The target was a DUF2564 domain-containing protein from Bacillales: MTQSDSSRQSQNPISSAQNSVENVHRAVSHALSHPTSQTLDEAQNAINKAEKSVDQATMHSDSSAVQQLAQELTEEEARLQNNQ

The starting antibody Fv (each chain numbered sequentially, heavy marked H: and light L:, with target residues unprefixed) was: VH: QVQLVQSGAEVKKPGSSVKVSCKASGYTPSRVFFEWVRQAPGQGLEWMGIIVLKYGDTDYNQRFKGRVTITADESTSTAYMELSSLRSEDTAVYYCARLSRPGYIGMHLWGQGTLVTVSS VL: DIVMTQTPLSLSVTPGQPASISCRSSQSLLLLFGINALHWYLQKPGQSPQLLIYEASNRYSGVPDRFSGSGSGTDFTLKISRVEAEDVGVYYCMQNLQKPLTFGQGTKLEIK

Predicted starting complex, target first:
Amino acid sequence: MTQSDSSRQSQNPISSAQNSVENVHRAVSHALSHPTSQTLDEAQNAINKAEKSVDQATMHSDSSAVQQLAQELTEEEARLQNNQ
Amino acid sequence: QVQLVQSGAEVKKPGSSVKVSCKASGYTPSRVFFEWVRQAPGQGLEWMGIIVLKYGDTDYNQRFKGRVTITADESTSTAYMELSSLRSEDTAVYYCARLSRPGYIGMHLWGQGTLVTVSS
Amino acid sequence: DIVMTQTPLSLSVTPGQPASISCRSSQSLLLLFGINALHWYLQKPGQSPQLLIYEASNRYSGVPDRFSGSGSGTDFTLKISRVEAEDVGVYYCMQNLQKPLTFGQGTKLEIK
Repeated sequence: MTQSDSSRQSQNPISSAQNSVENVHRAVSHALSHPTSQTLDEAQNAINKAEKSVDQATMHSDSSAVQQLAQELTEEEARLQNNQ
Repeated sequence: QVQLVQSGAEVKKPGSSVKVSCKASGYTPSRVFFEWVRQAPGQGLEWMGIIVLKYGDTDYNQRFKGRVTITADESTSTAYMELSSLRSEDTAVYYCARLSRPGYIGMHLWGQGTLVTVSS
Repeated sequence: DIVMTQTPLSLSVTPGQPASISCRSSQSLLLLFGINALHWYLQKPGQSPQLLIYEASNRYSGVPDRFSGSGSGTDFTLKISRVEAEDVGVYYCMQNLQKPLTFGQGTKLEIK
């Protein structure tokens, strides 16, 4: 999924967290479709980066939007580990 | 059920430091944020800072100009707030509060408060 | 810092009558998705603060429906439709749009 406007380029921690979780979705989907050591490592790296980004967004301004991103990240982690 | 239990009241002299503890008891998720808020007698609430338990990342209210240090010990689920170079105006009740995990917004869980009295 | 201004600073209310507290911020608290980073707390005498309303209008779990919040941007209101004795205390608004988090001065509610 590609961002079509300049809001993706903002330094807003919430937008950064949203982009990171979107990247996790792509990486996890790719790893589940084409499982190799490389695709699995890339998915885990994306998850680790997104965890940090979501935590920074929470510290910046806790909100229902950030908490939904945290929930989505948890679901992607579970997908990678357990194919949920 | 999570509860926040703080250390007991303290009496301090000007120029000294105080360290207040806040222990989360009960089930503690891996993503826990502790916030510190103080309240001088008869006054309103003042935010001091925040820490992420797991990673130790912090952010502080600049009004304290480096006098506040917040730390945490993940193994005991305990956060600490240390305030140095104490002055009489630092006399206050110090609260820890927990920033929400998914499903909870704001500081919904608060410790019982710790009275710190600074007097000569 | 975002300045939060509450009015009035004190209220004296006959039980069963309504109460209204205003909170104004020095800048807009509107986040993405129409969310306002504005929250209301009650501190009952001798107790720690407790969350009442989050994100301007959502009642926290267990909060009676006589409490309601409204407003957007810079102007917010907490209403109590029928004040009860247990509502005595100091009410604070708080913003978490940006650091440092800041509170209003508080509004003390007493029963006549």

Nothing here was measured experimentally; both structures and binding effects are computational predictions.

## Step 1: H:V52S

H:V52, in CDR-H2, rested against M59. The H:V52S variant's predicted grip on the target was far tighter than before, and it became the parent. The serine hydrogen-bonded to D55, and H:Y55 settled against K52, although H:R31 lost its salt bridge to D55. A small hydroxyl probably suited this acidic neighbor better than a branched hydrocarbon did.

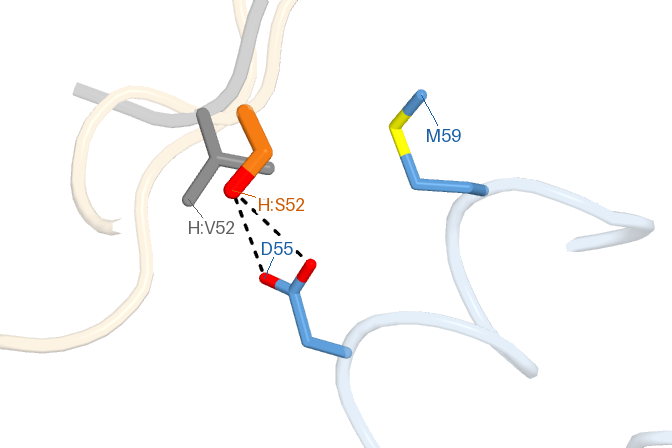
H:V52S beside D55 and M59, with the old side chain gray, the new one orange and target residues blue. The close-ups each come from a single predicted structure, whose polar contacts are dashed; the text goes by what most predictions agree on, which may be fewer bonds.

## Step 2: L:F33N

L:F33, in CDR-L1, lay against A65. As a result of L:F33N, predicted affinity decreased, and the parent stayed. The asparagine only grazed A65, so the change apparently gave up a nonpolar contact with nothing in return.

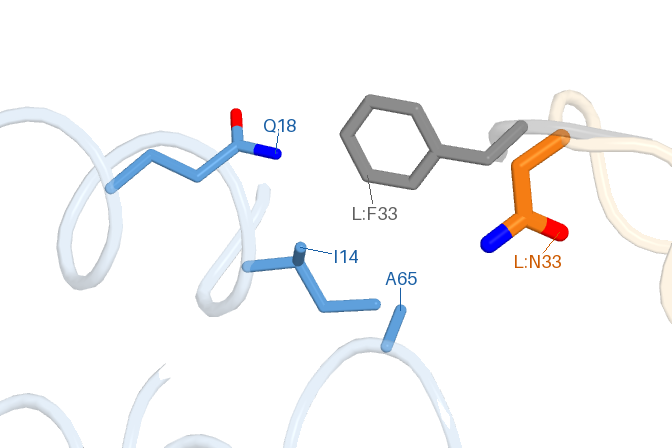
L:F33N with I14, Q18 and A65.

## Step 3: L:L31D

L:L31, also in CDR-L1, just brushed I14, S61 and S63. The L:L31D substitution reduced computed affinity and was not kept. The aspartate lay against S63 and A65 and accepted hydrogen bonds from the S64 and A65 backbone. However, L:E55 let go of S64, L:N96 lost its bond to S61, and H:E35 came close to the like-charged D62. Those costs may have outweighed the local gain.

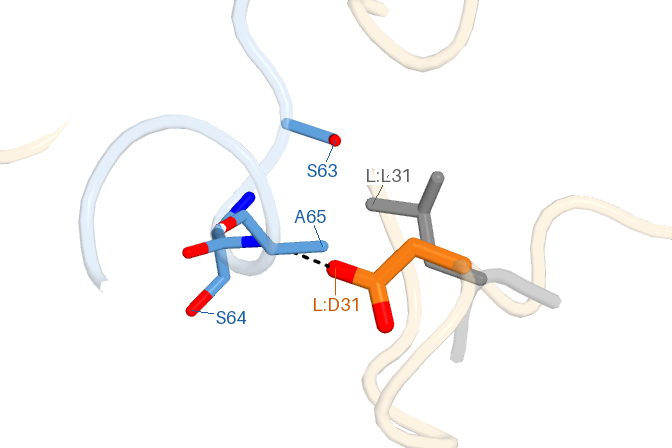
L:L31D with S63, S64 and A65, the old binder superimposed on the new pose.

## Step 4: H:I50W/H:L99K

H:I50 in CDR-H2 contacted M59, and H:L99 in CDR-H3 contacted D62. With both changes included, the binder was predicted to fall far short of the parent, which was retained. The variant could not be placed reliably on the target, so its contacts offered no explanation, and neither change could be blamed alone.

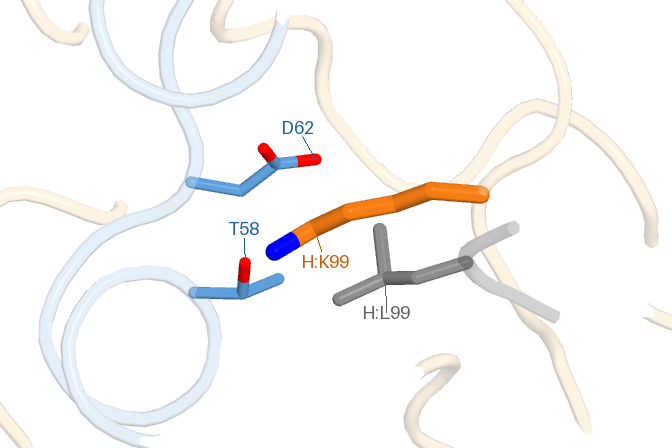
H:L99K with T58 and D62, the variant superimposed on the parent's pose.

## Step 5: H:P102L/L:N96Y

H:P102 in CDR-H3 skimmed Q67 and Q71, while L:N96 in CDR-L3 hydrogen-bonded to S61 and the D62 backbone. With H:P102L/L:N96Y, modelled binding came out far weaker than the parent's, and both were dropped. The leucine still made only glancing contact. The tyrosine lay across S61, D62 and S63 without the hydrogen bonds, a plausible cause of the loss, though it was not tested separately.

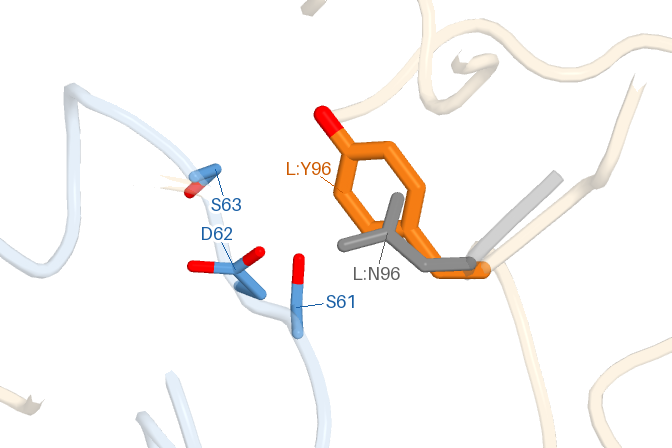
L:N96Y with S61, D62 and S63.

## Step 6: H:H108R/L:L31D

H:H108 in CDR-H3 had no lasting target contact, and L:L31 still only brushed I14, S61 and S63. The double variant's predicted grip was tighter than before, making it the new parent. H:R108 formed a salt bridge with D62, L:D31 hydrogen-bonded to S63 and the S64 and A65 backbone, and H:R101 gained salt bridges to E51 and D55. Since L:L31D alone had hurt the same parent, the arginine made the difference, probably by bringing positive charge to D62.

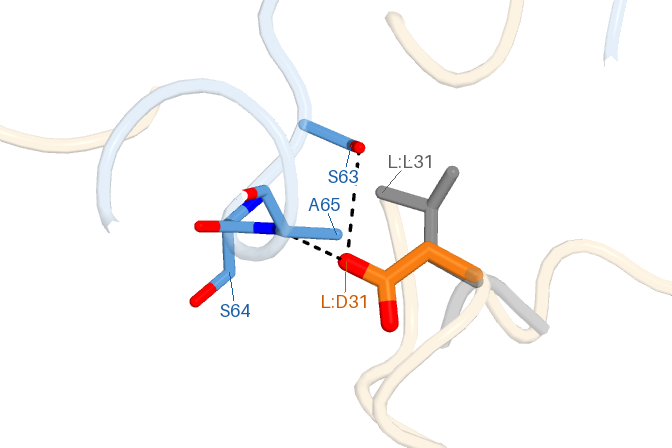
L:L31D with S63, S64 and A65, the old binder overlaid on the new pose.

## Step 7: L:Q98E

L:Q98, in CDR-L3, scarcely reached target H60. After L:Q98E, predicted affinity held, and the parent was unchanged. The glutamate was just as marginal a contact, which suggested that the added charge had little to act on.

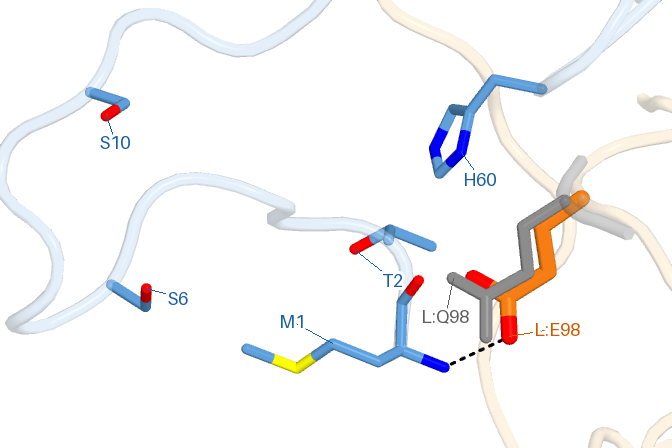
L:Q98E with target H60, M1, T2, S6 and S10.

## Step 8: H:K54L/H:L99K

H:K54 in CDR-H2 had no regular partner on the target, while H:L99 sat against D62. The H:K54L/H:L99K substitutions reduced predicted affinity and were discarded. H:L54 remained unengaged. H:K99 bonded to the T58 backbone and paired with D62, but the light chain's L:K99 lost those very interactions. The new lysine thus seemed to displace an existing one, although a cost from H:K54L could not be excluded.

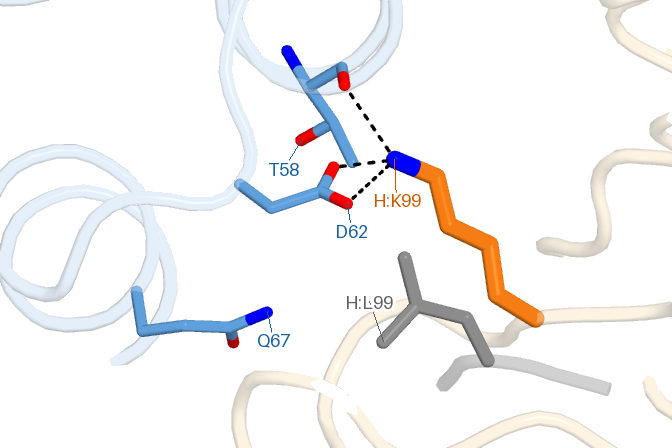
H:L99K with T58, D62 and Q67.

## Step 9: H:F33Y/H:D57Q

H:F33 in CDR-H1 covered D55, T58 and M59. H:D57 in CDR-H2, though close to the acidic D55, paired with K52 and hydrogen-bonded to Q56. Carrying both changes, the binder was expected to underperform the parent by a wide margin, so neither was kept. The tyrosine hydrogen-bonded to D55 and still touched T58 and M59, but the glutamine met only M59, and H:R101 lost its hold on E51, V54 and D55. The missing salt bridges may explain the drop, whichever change was responsible.

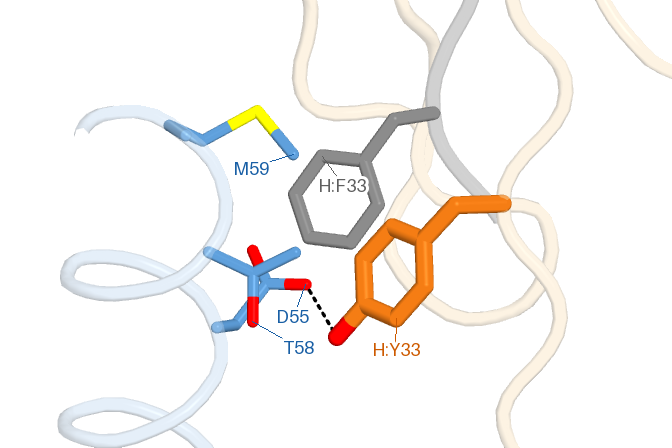
H:F33Y with D55, T58 and M59.

## Step 10: H:L99Q

Here H:L99, the leucine against D62, was changed alone. With H:L99Q, computed binding came out far weaker, and the parent stood. No dependable binding geometry emerged to show why. Together with the lysine variants, this suggested a need for a nonpolar side chain, perhaps to support the shape of CDR-H3.

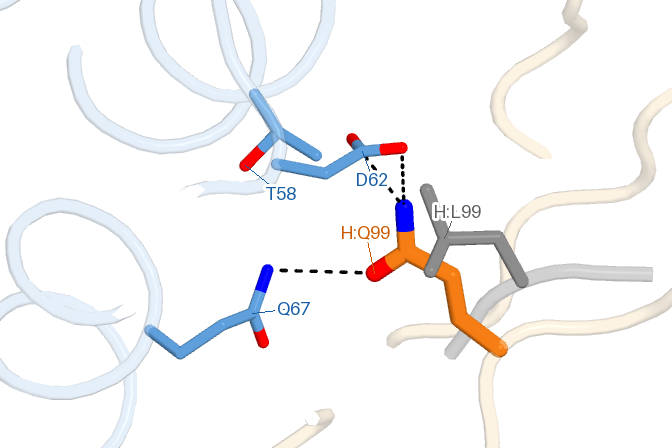
H:L99Q with T58, D62 and Q67.

## Step 11: L:K99Y

L:K99, in CDR-L3, bonded to the backbone of target T58 and H60 and formed a salt bridge with D62. The L:K99Y variant's predicted grip was far looser than before, and the lysine stayed. The tyrosine kept the T58 bond and leaned on M59 and H60, but could not supply the charge. H:R101 also left E51 and D55 for D62, consistent with D62 needing positive partners.

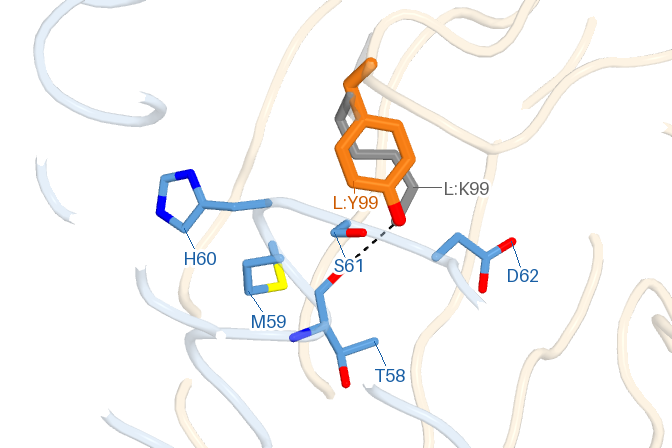
L:K99Y with target T58, M59, H60, S61 and D62.

## Step 12: H:R101L/L:F33N

H:R101 in CDR-H3 paired with E51 and D55 and touched V54 and A70, while L:F33 now lay on A65 and Q68. As a result of H:R101L/L:F33N, predicted affinity increased, and the pair was carried forward. The leucine nestled among T58, V66, Q67 and A70, and H:R31 gained hydrogen bonds to T74 and the A70 backbone. The asparagine, unlike in step 2, hydrogen-bonded to S64 and Q68 while staying against A65, perhaps because the intervening changes had repositioned its loop. Either the nonpolar fit or the new bonds could have driven the gain.

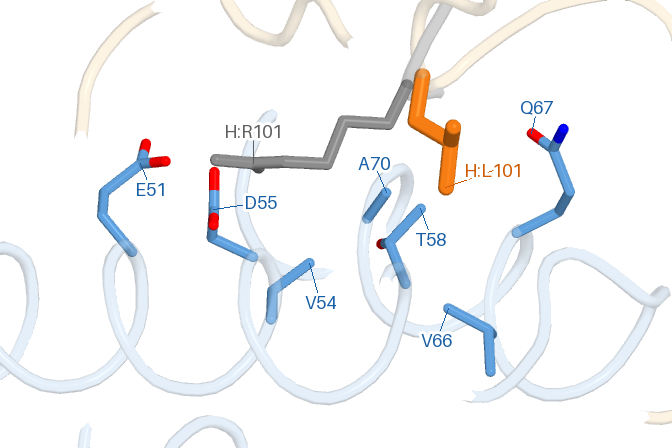
H:R101L with E51, V54, D55, T58, V66, Q67 and A70.

## Step 13: L:N96I

L:N96 hydrogen-bonded to S61 and D62 and touched S63. The L:N96I substitution was essentially neutral for predicted affinity and was not adopted. The isoleucine fitted against D62 and S63 without those bonds, while H:E35 no longer crowded D62, possibly offsetting their loss. Missing hydrogen bonds alone therefore seemed unlikely to explain step 5, where tyrosine's bulk or H:P102L may have mattered more.

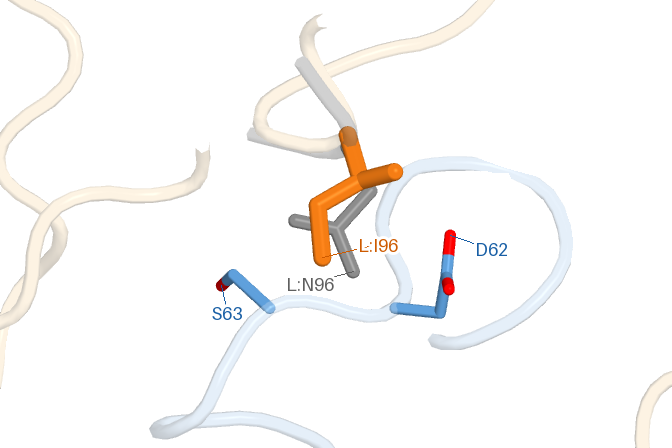
L:N96I with D62 and S63.

## Step 14: H:D57E

H:D57 hydrogen-bonded to Q56 and sat near D55. With H:D57E included, the binder was predicted to track the parent closely, and the aspartate remained. Glutamate kept both the bond and the like-charged neighbor, so its extra length apparently changed little.

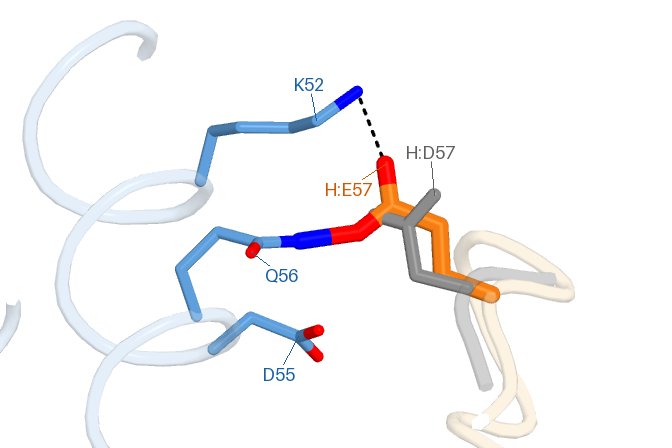
H:D57E with K52, D55 and Q56.

## Step 15: H:S52D/L:Q98L

H:S52 hydrogen-bonded to D55, and L:Q98 only grazed target H60. With H:S52D/L:Q98L, predicted binding came out weaker than the parent's, and neither was kept. The leucine made fuller contact with H60, and H:K54 and H:Y55 engaged E51, but the aspartate pressed a negative charge against D55. That repulsion was the likelier cause, though the changes were not separated.

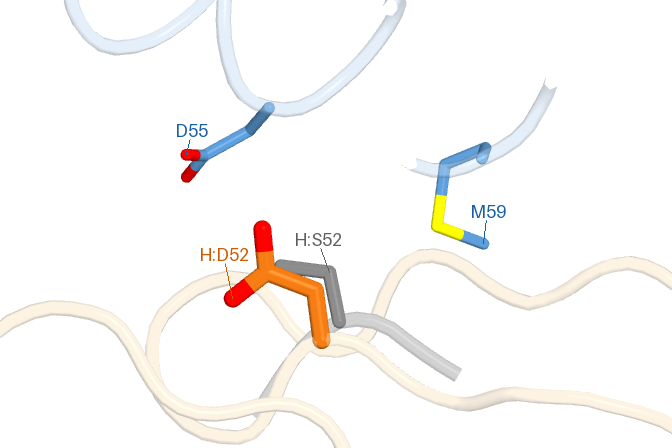
H:S52D with D55 and M59.

## What the predictions favored

The best design came from step 12 and carried H:V52S/H:R101L/H:H108R/L:L31D/L:F33N. It was predicted to bind far better than the start, and its sequence was: VH: QVQLVQSGAEVKKPGSSVKVSCKASGYTPSRVFFEWVRQAPGQGLEWMGIISLKYGDTDYNQRFKGRVTITADESTSTAYMELSSLRSEDTAVYYCARLSLPGYIGMRLWGQGTLVTVSS VL: DIVMTQTPLSLSVTPGQPASISCRSSQSLLDLNGINALHWYLQKPGQSPQLLIYEASNRYSGVPDRFSGSGSGTDFTLKISRVEAEDVGVYYCMQNLQKPLTFGQGTKLEIK

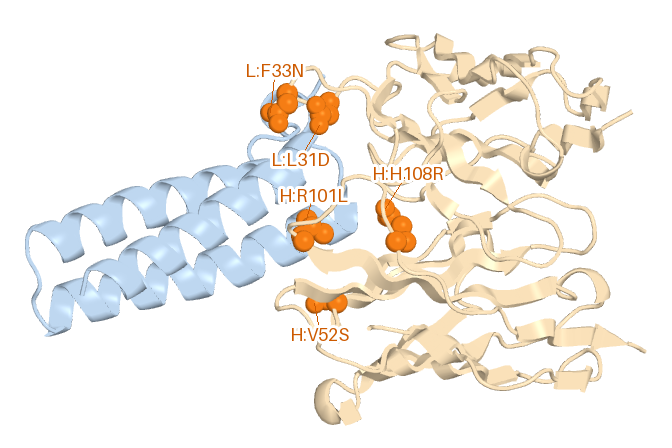
The final complex, with the target pale blue, the binder pale orange and side chains that differ from the start as orange spheres.

The predictions favored positive charge around the target's loop residue D62, from lysine at L:99 and arginine at H:108. Nearby H:99 did best as leucine, since every variant with a polar or charged residue there lost ground. Opposite D55, the preference was for a small hydrogen-bond donor, serine, at H:52.

Nonpolar side chains covered the helical surface in the best model, with H:F33 and H:I50 on M59 and H:L101 against V66 and A70. Short polar ones, L:D31 and L:N33, engaged the stretch from S63 to Q68. Each of those two lowered predicted affinity when tried alone and was kept only alongside a CDR-H3 change.

The models tolerated glutamate at H:57 or L:98 and isoleucine at L:96. They argued against removing the charge at L:99 or making H:99 polar. Less certainly, because the evidence came from paired changes, they also disfavored an acid at H:52 and the combinations H:P102L/L:N96Y and H:F33Y/H:D57Q.